# Edits to a minibinder for an HxlR family regulator

The starting design was a 65-residue helical minibinder that had no reliable modelled position on its target, an HxlR family transcriptional regulator from Bacteroidota. Every structure and effect described here came from computational prediction of the interface, not from measurement.

Target sequence: MKTIGSRSTCPVGYTLDVFGDKWTLLLLRDMIFGDKNSWLEWRASDEHIAPSVLSDRVSLLLDENYLIKKVSESNASKFLYYLTDKGLDLIPLMVELMEFGCKYNPKGGSAYWMKKIEASKKKTIQELYEKMLAARREAFPVT

Starting design: MIEFLEKEYENQDGLIIDAYLYAKKRGLSEEEIKKLDEKLEPFMKGEEVSLEKMKEVLKEVFEKI

The two are predicted to dock like this:
């Protein structure tokens, strides 16, 4: 299991202790850009994450309060996962990663996201934030 | 004694996560993890939904290691 914050006090170092591997970032990609918020959906991604790796990363994100979970109303054997307020703060970071990948990966391949980001990165971030927050509010209806 | 098998679980996802965390704690090899994957695949796909059956399968896997 990853150890967070034990290596240095550098803020970039701290961030890398949480997100400094591809599996955590790919899970966040699936949530934010793919509307995937369940174990089975994440398992089915093209990168073929091993279940043990997925379990470790989901546990870390839960323990560090980036995610909350709720039993699915449509399938009681499953959880659905949602970004916390802390987790929502990752959206700008993930949009920057998407933009970088769109610019430099000649095969890949998200003309949709690149067009949205080029038109307005700020609006793209805001729309993703509102979508993710709305989904959480529907799952956890309060006031 | 395999403590995570004594817990009450809300659903299969919780038990799946704990099983793999336990496997990492025990230091299972890649081959042993593949065997665990194979045994859990019916539950991951939703072909089997019994928590009791799942616990029995997990107990058998971890007791053989």
């Amino acid at each position: 299991m990853k150890t967070i914050g034990s290596r240095s006090t550098c803020p970039v170092g701290y961030t890398l202790d949480v997100f400094g591997d591809k599996w955590t970032l790919l899970l966040l990609r699936d949530m934010i850009f793919g509307d995937k918020n369940s174990w089975l959906e994440w398992r089915a991604s093209d990168e073929h994450i091993a279940p043990s790796v997925l379990s470790d990363r989901v546990s870390l994100l839960l323990d560090e309060n980036y995610l909350i979970k709720k039993v699915s109303e449509s399938n009681a054997s499953k959880f659905l996962y949602y970004l916390t307020d802390k987790g929502l703060d990752l959206i700008p970071l993930m949009v920057e990663l998407m933009e970088f990948g769109c610019k430099y990966n000649p095969k890949g391949g998200s003309a949709y996201w690149m067009k949205k980001i080029e038109a307005s990165k700020k609006k793209t971030i805001q729309e993703l934030y509102e979508k993710m927050l709305a989904a959480r509010r529907e799952a956890f209806p309060v006031t | 004694m395999i403590e995570f098998l004594e817990k009450e679980y809300e659903n299969q996802d919780g038990l799946i996560i704990d099983a793999y965390l336990y496997a990492k704690k025990r230091g299972l090899s890649e081959e042993e993890i593949k065997k665990l994957d194979e045994k859990l695949e019916p539950f991951m796909k939703g072909e089997e939904v019994s928590l009791e059956k799942m616990k029995e399968v997990l107990k058998e896997v971890f007791e053989k290691i």

All edits were to the binder. Each mutant was built on and compared with the working design, meaning the best one up to that point.

## Threonine at 17

Threonine in place of Ile17, in the first helix, weakened predicted binding. The side chain became smaller and more polar, but neither version docked convincingly, so no contact could explain the difference.

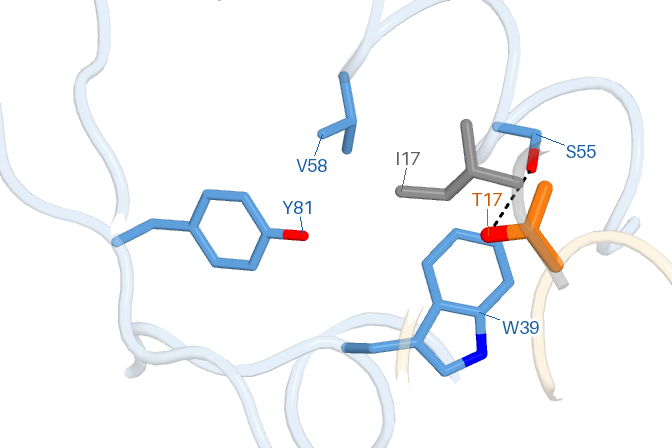
Threonine in place of Ile17 near target Trp39, Ser55 and Tyr81, with the old side chain gray, the new one orange and target residues blue. Dashes in these pictures mark polar contacts in a single prediction; the text counts only contacts that most of the models share.

## Isoleucine at 37

With isoleucine in place of Asp37, in the second helix, predicted binding was weaker. The edit removed a negative charge, but the binder's placement remained too uncertain to interpret.

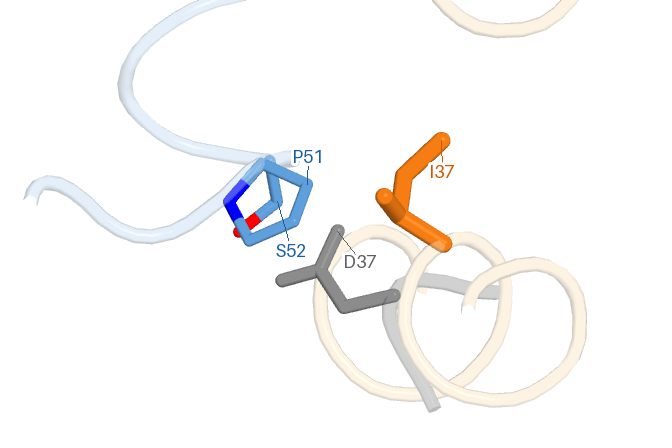
Isoleucine in place of Asp37 near target Pro51 and Ser52, with the old binder overlaid on the new pose.

## Isoleucine at 24

Isoleucine in place of Lys24, in the first helix, strengthened predicted binding. A credible pose emerged, with Ile24 against the target's Ser52. A compact, uncharged side chain probably settled there more easily than a flexible, charged one. This mutant became the working design.

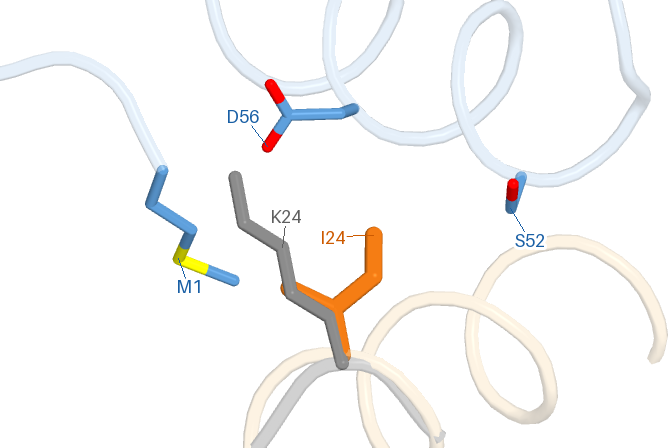
Isoleucine in place of Lys24 near target Met1, Ser52 and Asp56.

## Tyrosine at 21

Tyrosine in place of Leu21 made predicted binding much weaker. From the first helix, leucine had rested against the target's Met1, Asp56 and Ser59. The mutant had no dependable pose, perhaps because a rigid ring could not reproduce that fit.

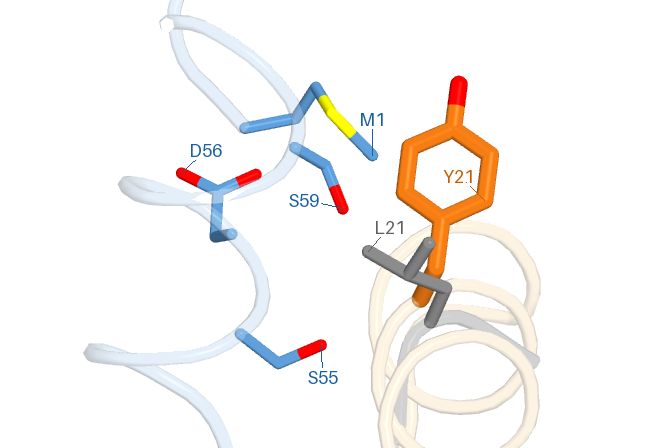
Tyrosine in place of Leu21 near target Met1, Asp56 and Ser59.

## Glycine at 12, serine at 14

Predicted binding fell sharply with glycine in place of Gln12 and serine in place of Gly14. At the start of the first helix, Gln12 had touched the target's Ser77 and shared a backbone hydrogen bond with it, while Gly14 grazed the target's Phe79. Docking became uncertain; either extra flexibility at 12 or crowding at 14 could have been responsible.

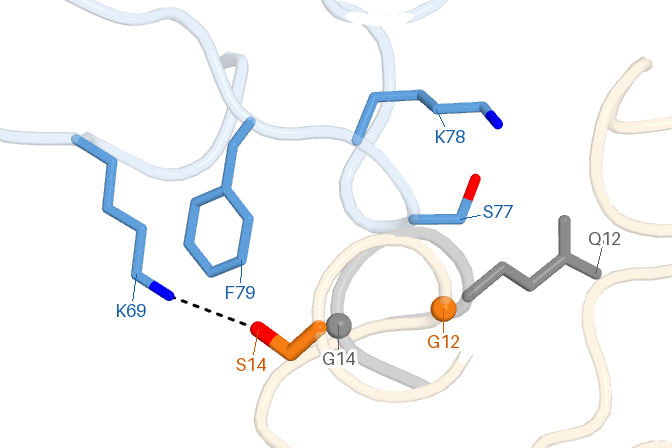
Glycine in place of Gln12 and serine in place of Gly14 near target Ser77, Lys78 and Phe79.

## Glutamate at 11, alanine at 21, aspartate at 41

Glutamate in place of Asn11, alanine in place of Leu21 and aspartate in place of Glu41 together weakened predicted binding greatly. Asn11, in a loop, had hydrogen-bonded to the backbone of the target's Ala76 and Lys78, and Glu41, in the second helix, had formed a salt bridge with the target's Arg43. With Leu21's packing also trimmed, no clear pose survived, and no single edit could be blamed.

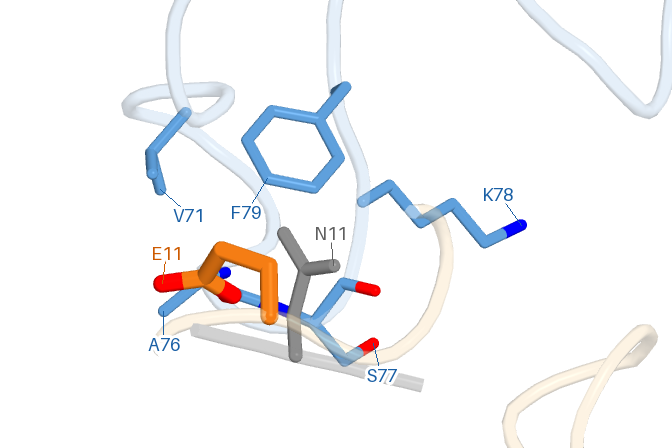
Glutamate in place of Asn11 near target Ala76, Ser77, Lys78 and Phe79.

## Tryptophan at 11, 17 and 37

Tryptophan in place of each of Asn11, Ile17 and Asp37 gave far weaker predicted binding. Besides Asn11's hydrogen bonds, the working design had Ile17 against the target's Trp39 and Ser55, and Asp37 against its Pro51. The mutant could not be placed reliably, possibly because one or more rings were too bulky.

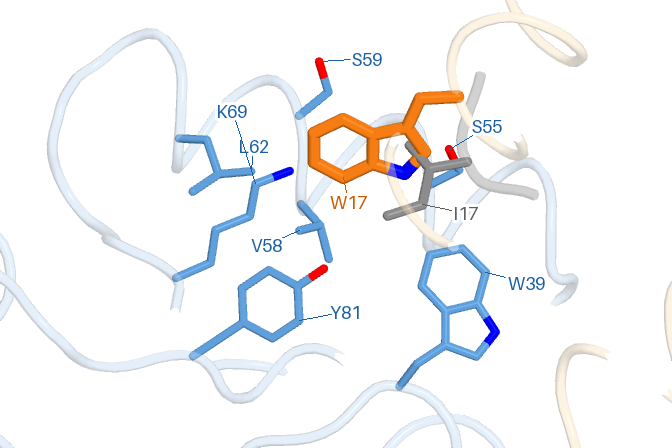
Tryptophan in place of Ile17 near target Trp39, Ser55 and Tyr81.

## Glutamate at 13, isoleucine at 44

Glutamate in place of Asp13 and isoleucine in place of Met44 made predicted binding much stronger. In the first helix, Glu13 kept aspartate's hydrogen bonds to the backbone of the target's Ser77 and Phe79. It lost a salt bridge to the target's Lys78 but, one carbon longer, reached Trp39 and hydrogen-bonded to Tyr81. In the second helix, Ile44 added the target's Trp39 to methionine's contact with Pro51. Either edit may have contributed, and both entered the working design.

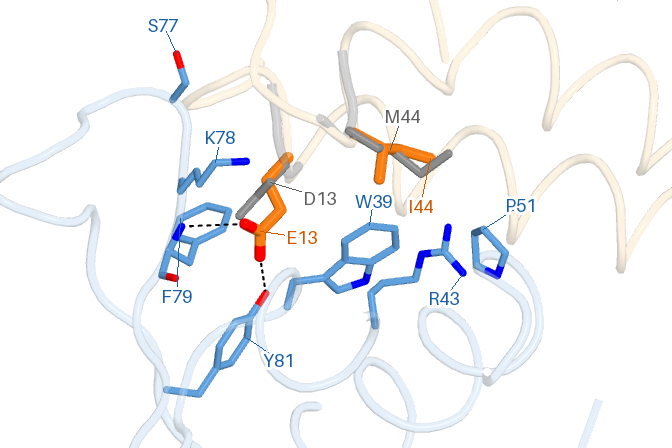
Glutamate in place of Asp13 and isoleucine in place of Met44 near target Trp39, Pro51, Phe79 and Tyr81.

## Glycine at 13

With glycine in place of Glu13, predicted binding dropped steeply, and the pose became uncertain. Glycine had no side chain to lie against the target's Trp39, Lys78 and Phe79 or to reach Tyr81, and it may also have loosened the helix.

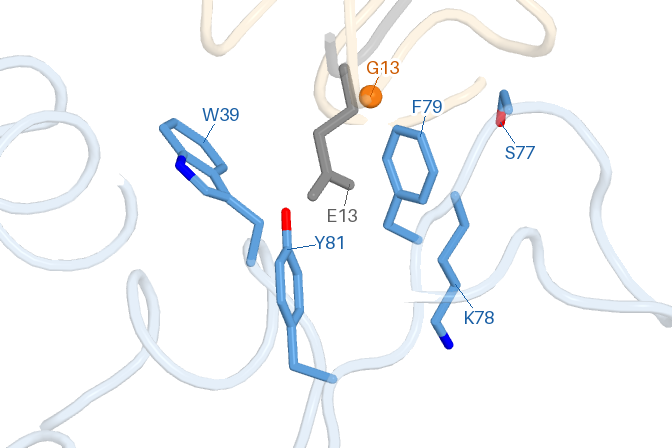
Glycine in place of Glu13 near target Trp39, Phe79 and Tyr81.

## Glutamine at 37

Glutamine in place of Asp37 left predicted binding essentially unchanged. Both residues touched the target's Pro51, suggesting that the charge was dispensable. Elsewhere, Ile44 lost contact with Pro51, and Glu48 lost a hydrogen bond to the target's Ser77. The edit was not kept.

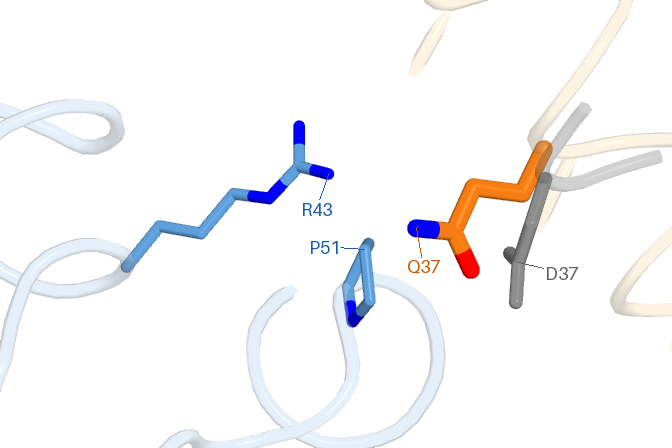
Glutamine in place of Asp37 near target Arg43 and Pro51.

## Methionine at 11, tyrosine at 13 and 41

Methionine in place of Asn11, with tyrosine in place of both Glu13 and Glu41, left predicted binding far weaker. The edits removed the amide and carboxylates that had bonded to the target's backbone, Tyr81 and Arg43. No trustworthy pose remained, and the three effects could not be separated.

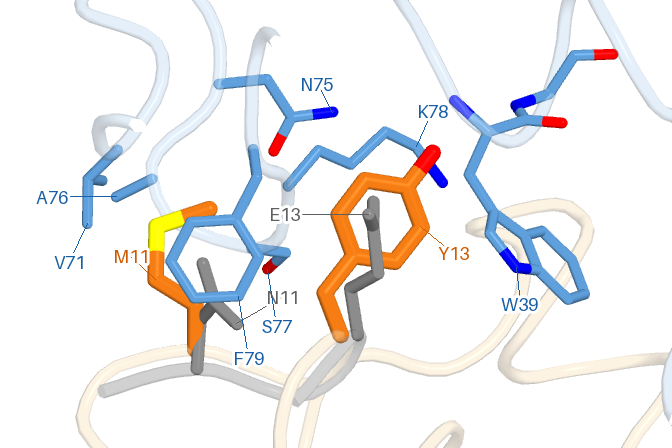
Tyrosine in place of Glu13 and methionine in place of Asn11, overlaid on the earlier pose near target Trp39, Ser77 and Phe79.

## Phenylalanine at 20, asparagine at 37

Predicted binding weakened with phenylalanine in place of Tyr20 and asparagine in place of Asp37. Lacking the hydroxyl, the first-helix ring kept the target's Pro51 and Ser52 but exchanged Ser55 for Trp39. Asn37 stayed on Pro51 and gained a hydrogen bond to the target's Arg43. Meanwhile Ile24 lost the target's Asp56 and Ile44 lost Pro51, so the lost packing may have outweighed the gains.

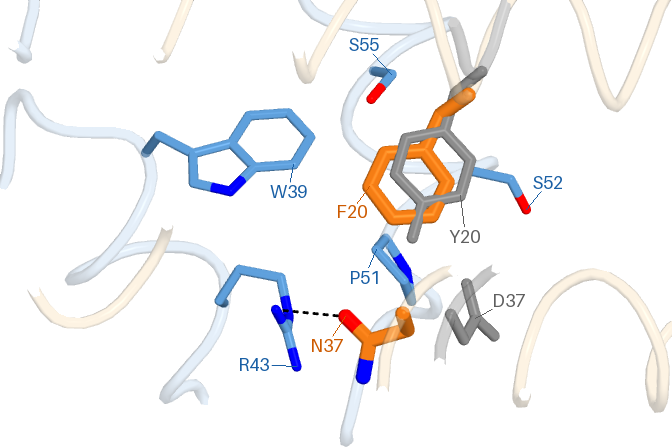
Phenylalanine in place of Tyr20 and asparagine in place of Asp37 near target Trp39, Arg43, Pro51 and Ser55.

## Methionine at 12, tyrosine at 21, leucine at 43

Methionine in place of Gln12, tyrosine in place of Leu21 and leucine in place of Phe43 greatly weakened predicted binding. The original residues had met the target at Ser77, at Asp56 and Ser59, and faintly at Lys78, respectively. The mutant found no reliable pose, for which Tyr21, already harmful alone, may have sufficed.

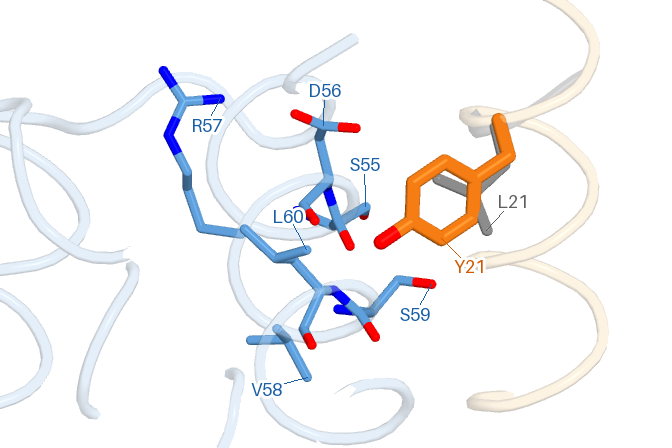
Tyrosine in place of Leu21, overlaid on the earlier pose near target Asp56 and Ser59.

## Lysine at 21

Lysine in place of Leu21 produced much weaker predicted binding. Although a positive charge might have paired with the target's Asp56, the model could no longer place the binder. Leucine's branched, nonpolar shape apparently suited Asp56 and Ser59 better.

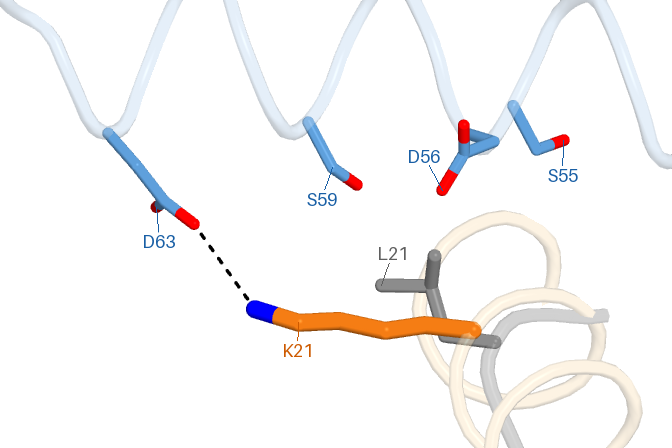
Lysine in place of Leu21 near target Asp56, Ser59 and Asp63.

## Methionine at 13

With methionine in place of Glu13, predicted binding was far weaker. Methionine still lay against the target's Trp39 and Phe79, but the hydrogen bonds to Ser77, Phe79 and Tyr81 disappeared, as did the Lys78 contact. The binder's Glu10, Gln12 and Ile44 also lost contacts. Length alone seemed insufficient without the carboxylate.

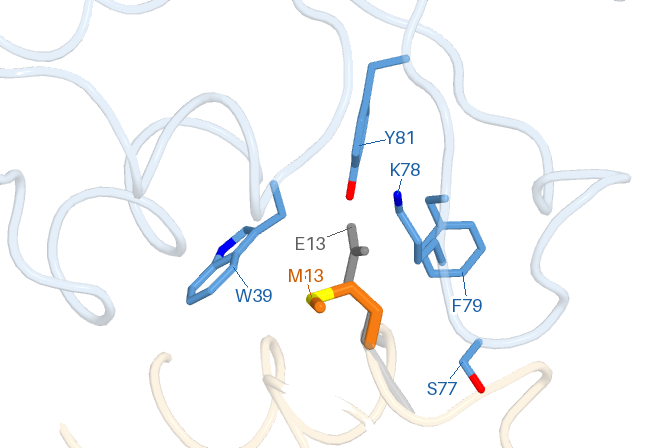
Methionine in place of Glu13 near target Trp39, Phe79 and Tyr81.

## Threonine at 37, valine at 44, aspartate at 48

Threonine in place of Asp37, valine in place of Ile44 and aspartate in place of Glu48 strengthened predicted binding. Thr37 only brushed the target's Arg43 and Pro51, and Asp48, in a loop, gave up glutamate's hold on Ser77. Val44 kept the target's Trp39, traded Pro51 for Leu40 and made a backbone hydrogen bond to Lys78. Tyr20 newly reached the target's Trp39, and Ile33 its Ser52. Smaller side chains may have let the helices settle closer, though no edit was isolated. All three joined the working design.

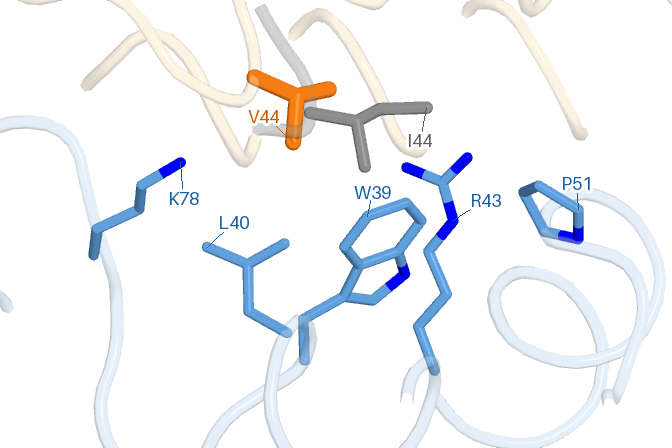
Valine in place of Ile44 near target Trp39, Leu40, Pro51 and Lys78.

## Threonine at 12, serine at 13, valine at 43

Predicted binding became much weaker with threonine in place of Gln12, serine in place of Glu13 and valine in place of Phe43, and the pose was lost. Serine was probably too short to bridge the target's Phe79 and Tyr81 as glutamate had, though the other edits, beside the target's Ser77 and Lys78, may have contributed.

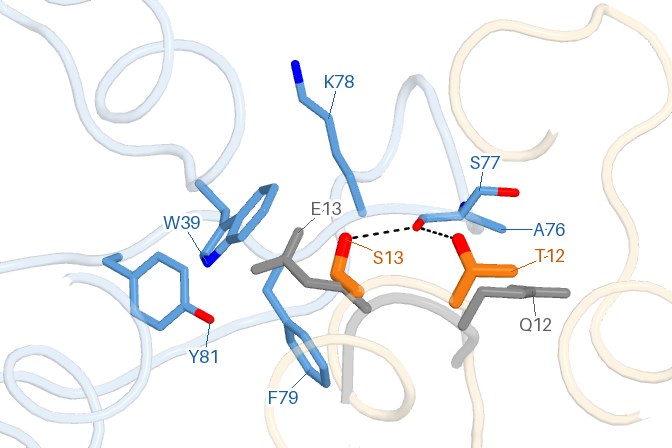
Serine in place of Glu13 and threonine in place of Gln12 near target Ser77, Phe79 and Tyr81.

## Phenylalanine at 21

Phenylalanine in place of Leu21 weakened predicted binding sharply, leaving no dependable pose. Phenylalanine lacks tyrosine's hydroxyl yet fared poorly too, suggesting that the spot beside the target's Asp56 and Ser59 called for leucine's shape as well as its nonpolar character.

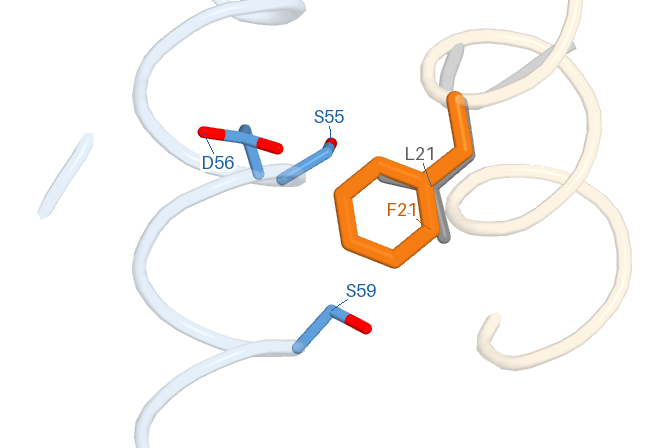
Phenylalanine in place of Leu21, overlaid on the earlier pose near target Ser55, Asp56 and Ser59.

## The final design and what the target favored

The best design carried Glu13, Ile24, Thr37, Val44 and Asp48. It had a confidently modelled interface and far stronger predicted binding than the start.

Final design: MIEFLEKEYENQEGLIIDAYLYAIKRGLSEEEIKKLTEKLEPFVKGEDVSLEKMKEVLKEVFEKI

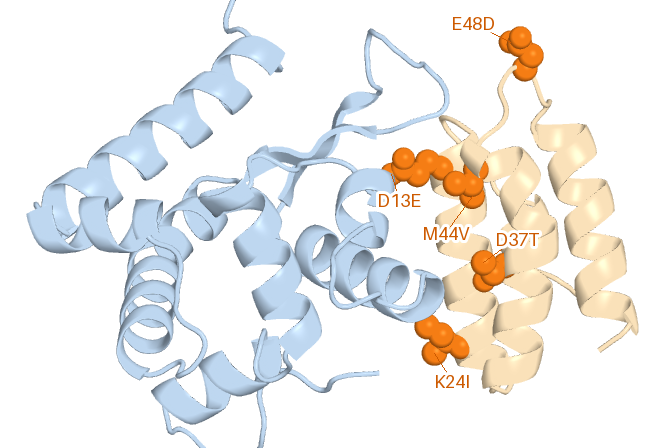
The final complex, with the target pale blue, the binder pale orange and side chains that differ from the start as orange spheres.

The predictions favored a polar anchor on the target's loop and strands. Glutamate at binder position 13 hydrogen-bonded to the target's Tyr81 and Phe79 backbone, while Asn11 held the backbone of Ala76 and Lys78. Along the target's helices, they favored close packing: Ile17, Tyr20 and Val44 around Trp39, Leu21 against Asp56 and Ser59, and Ile24 and Ile33 at Ser52. Glu41 added a salt bridge to the target's Arg43, and position 37 tolerated a neutral polar residue.

The clearest things to avoid were losing the carboxylate at 13 and putting a ring or lysine at 21. Mutants that replaced Asn11, Gln12, Glu41 or Phe43 also had much weaker predicted binding, but those positions were only ever edited alongside others.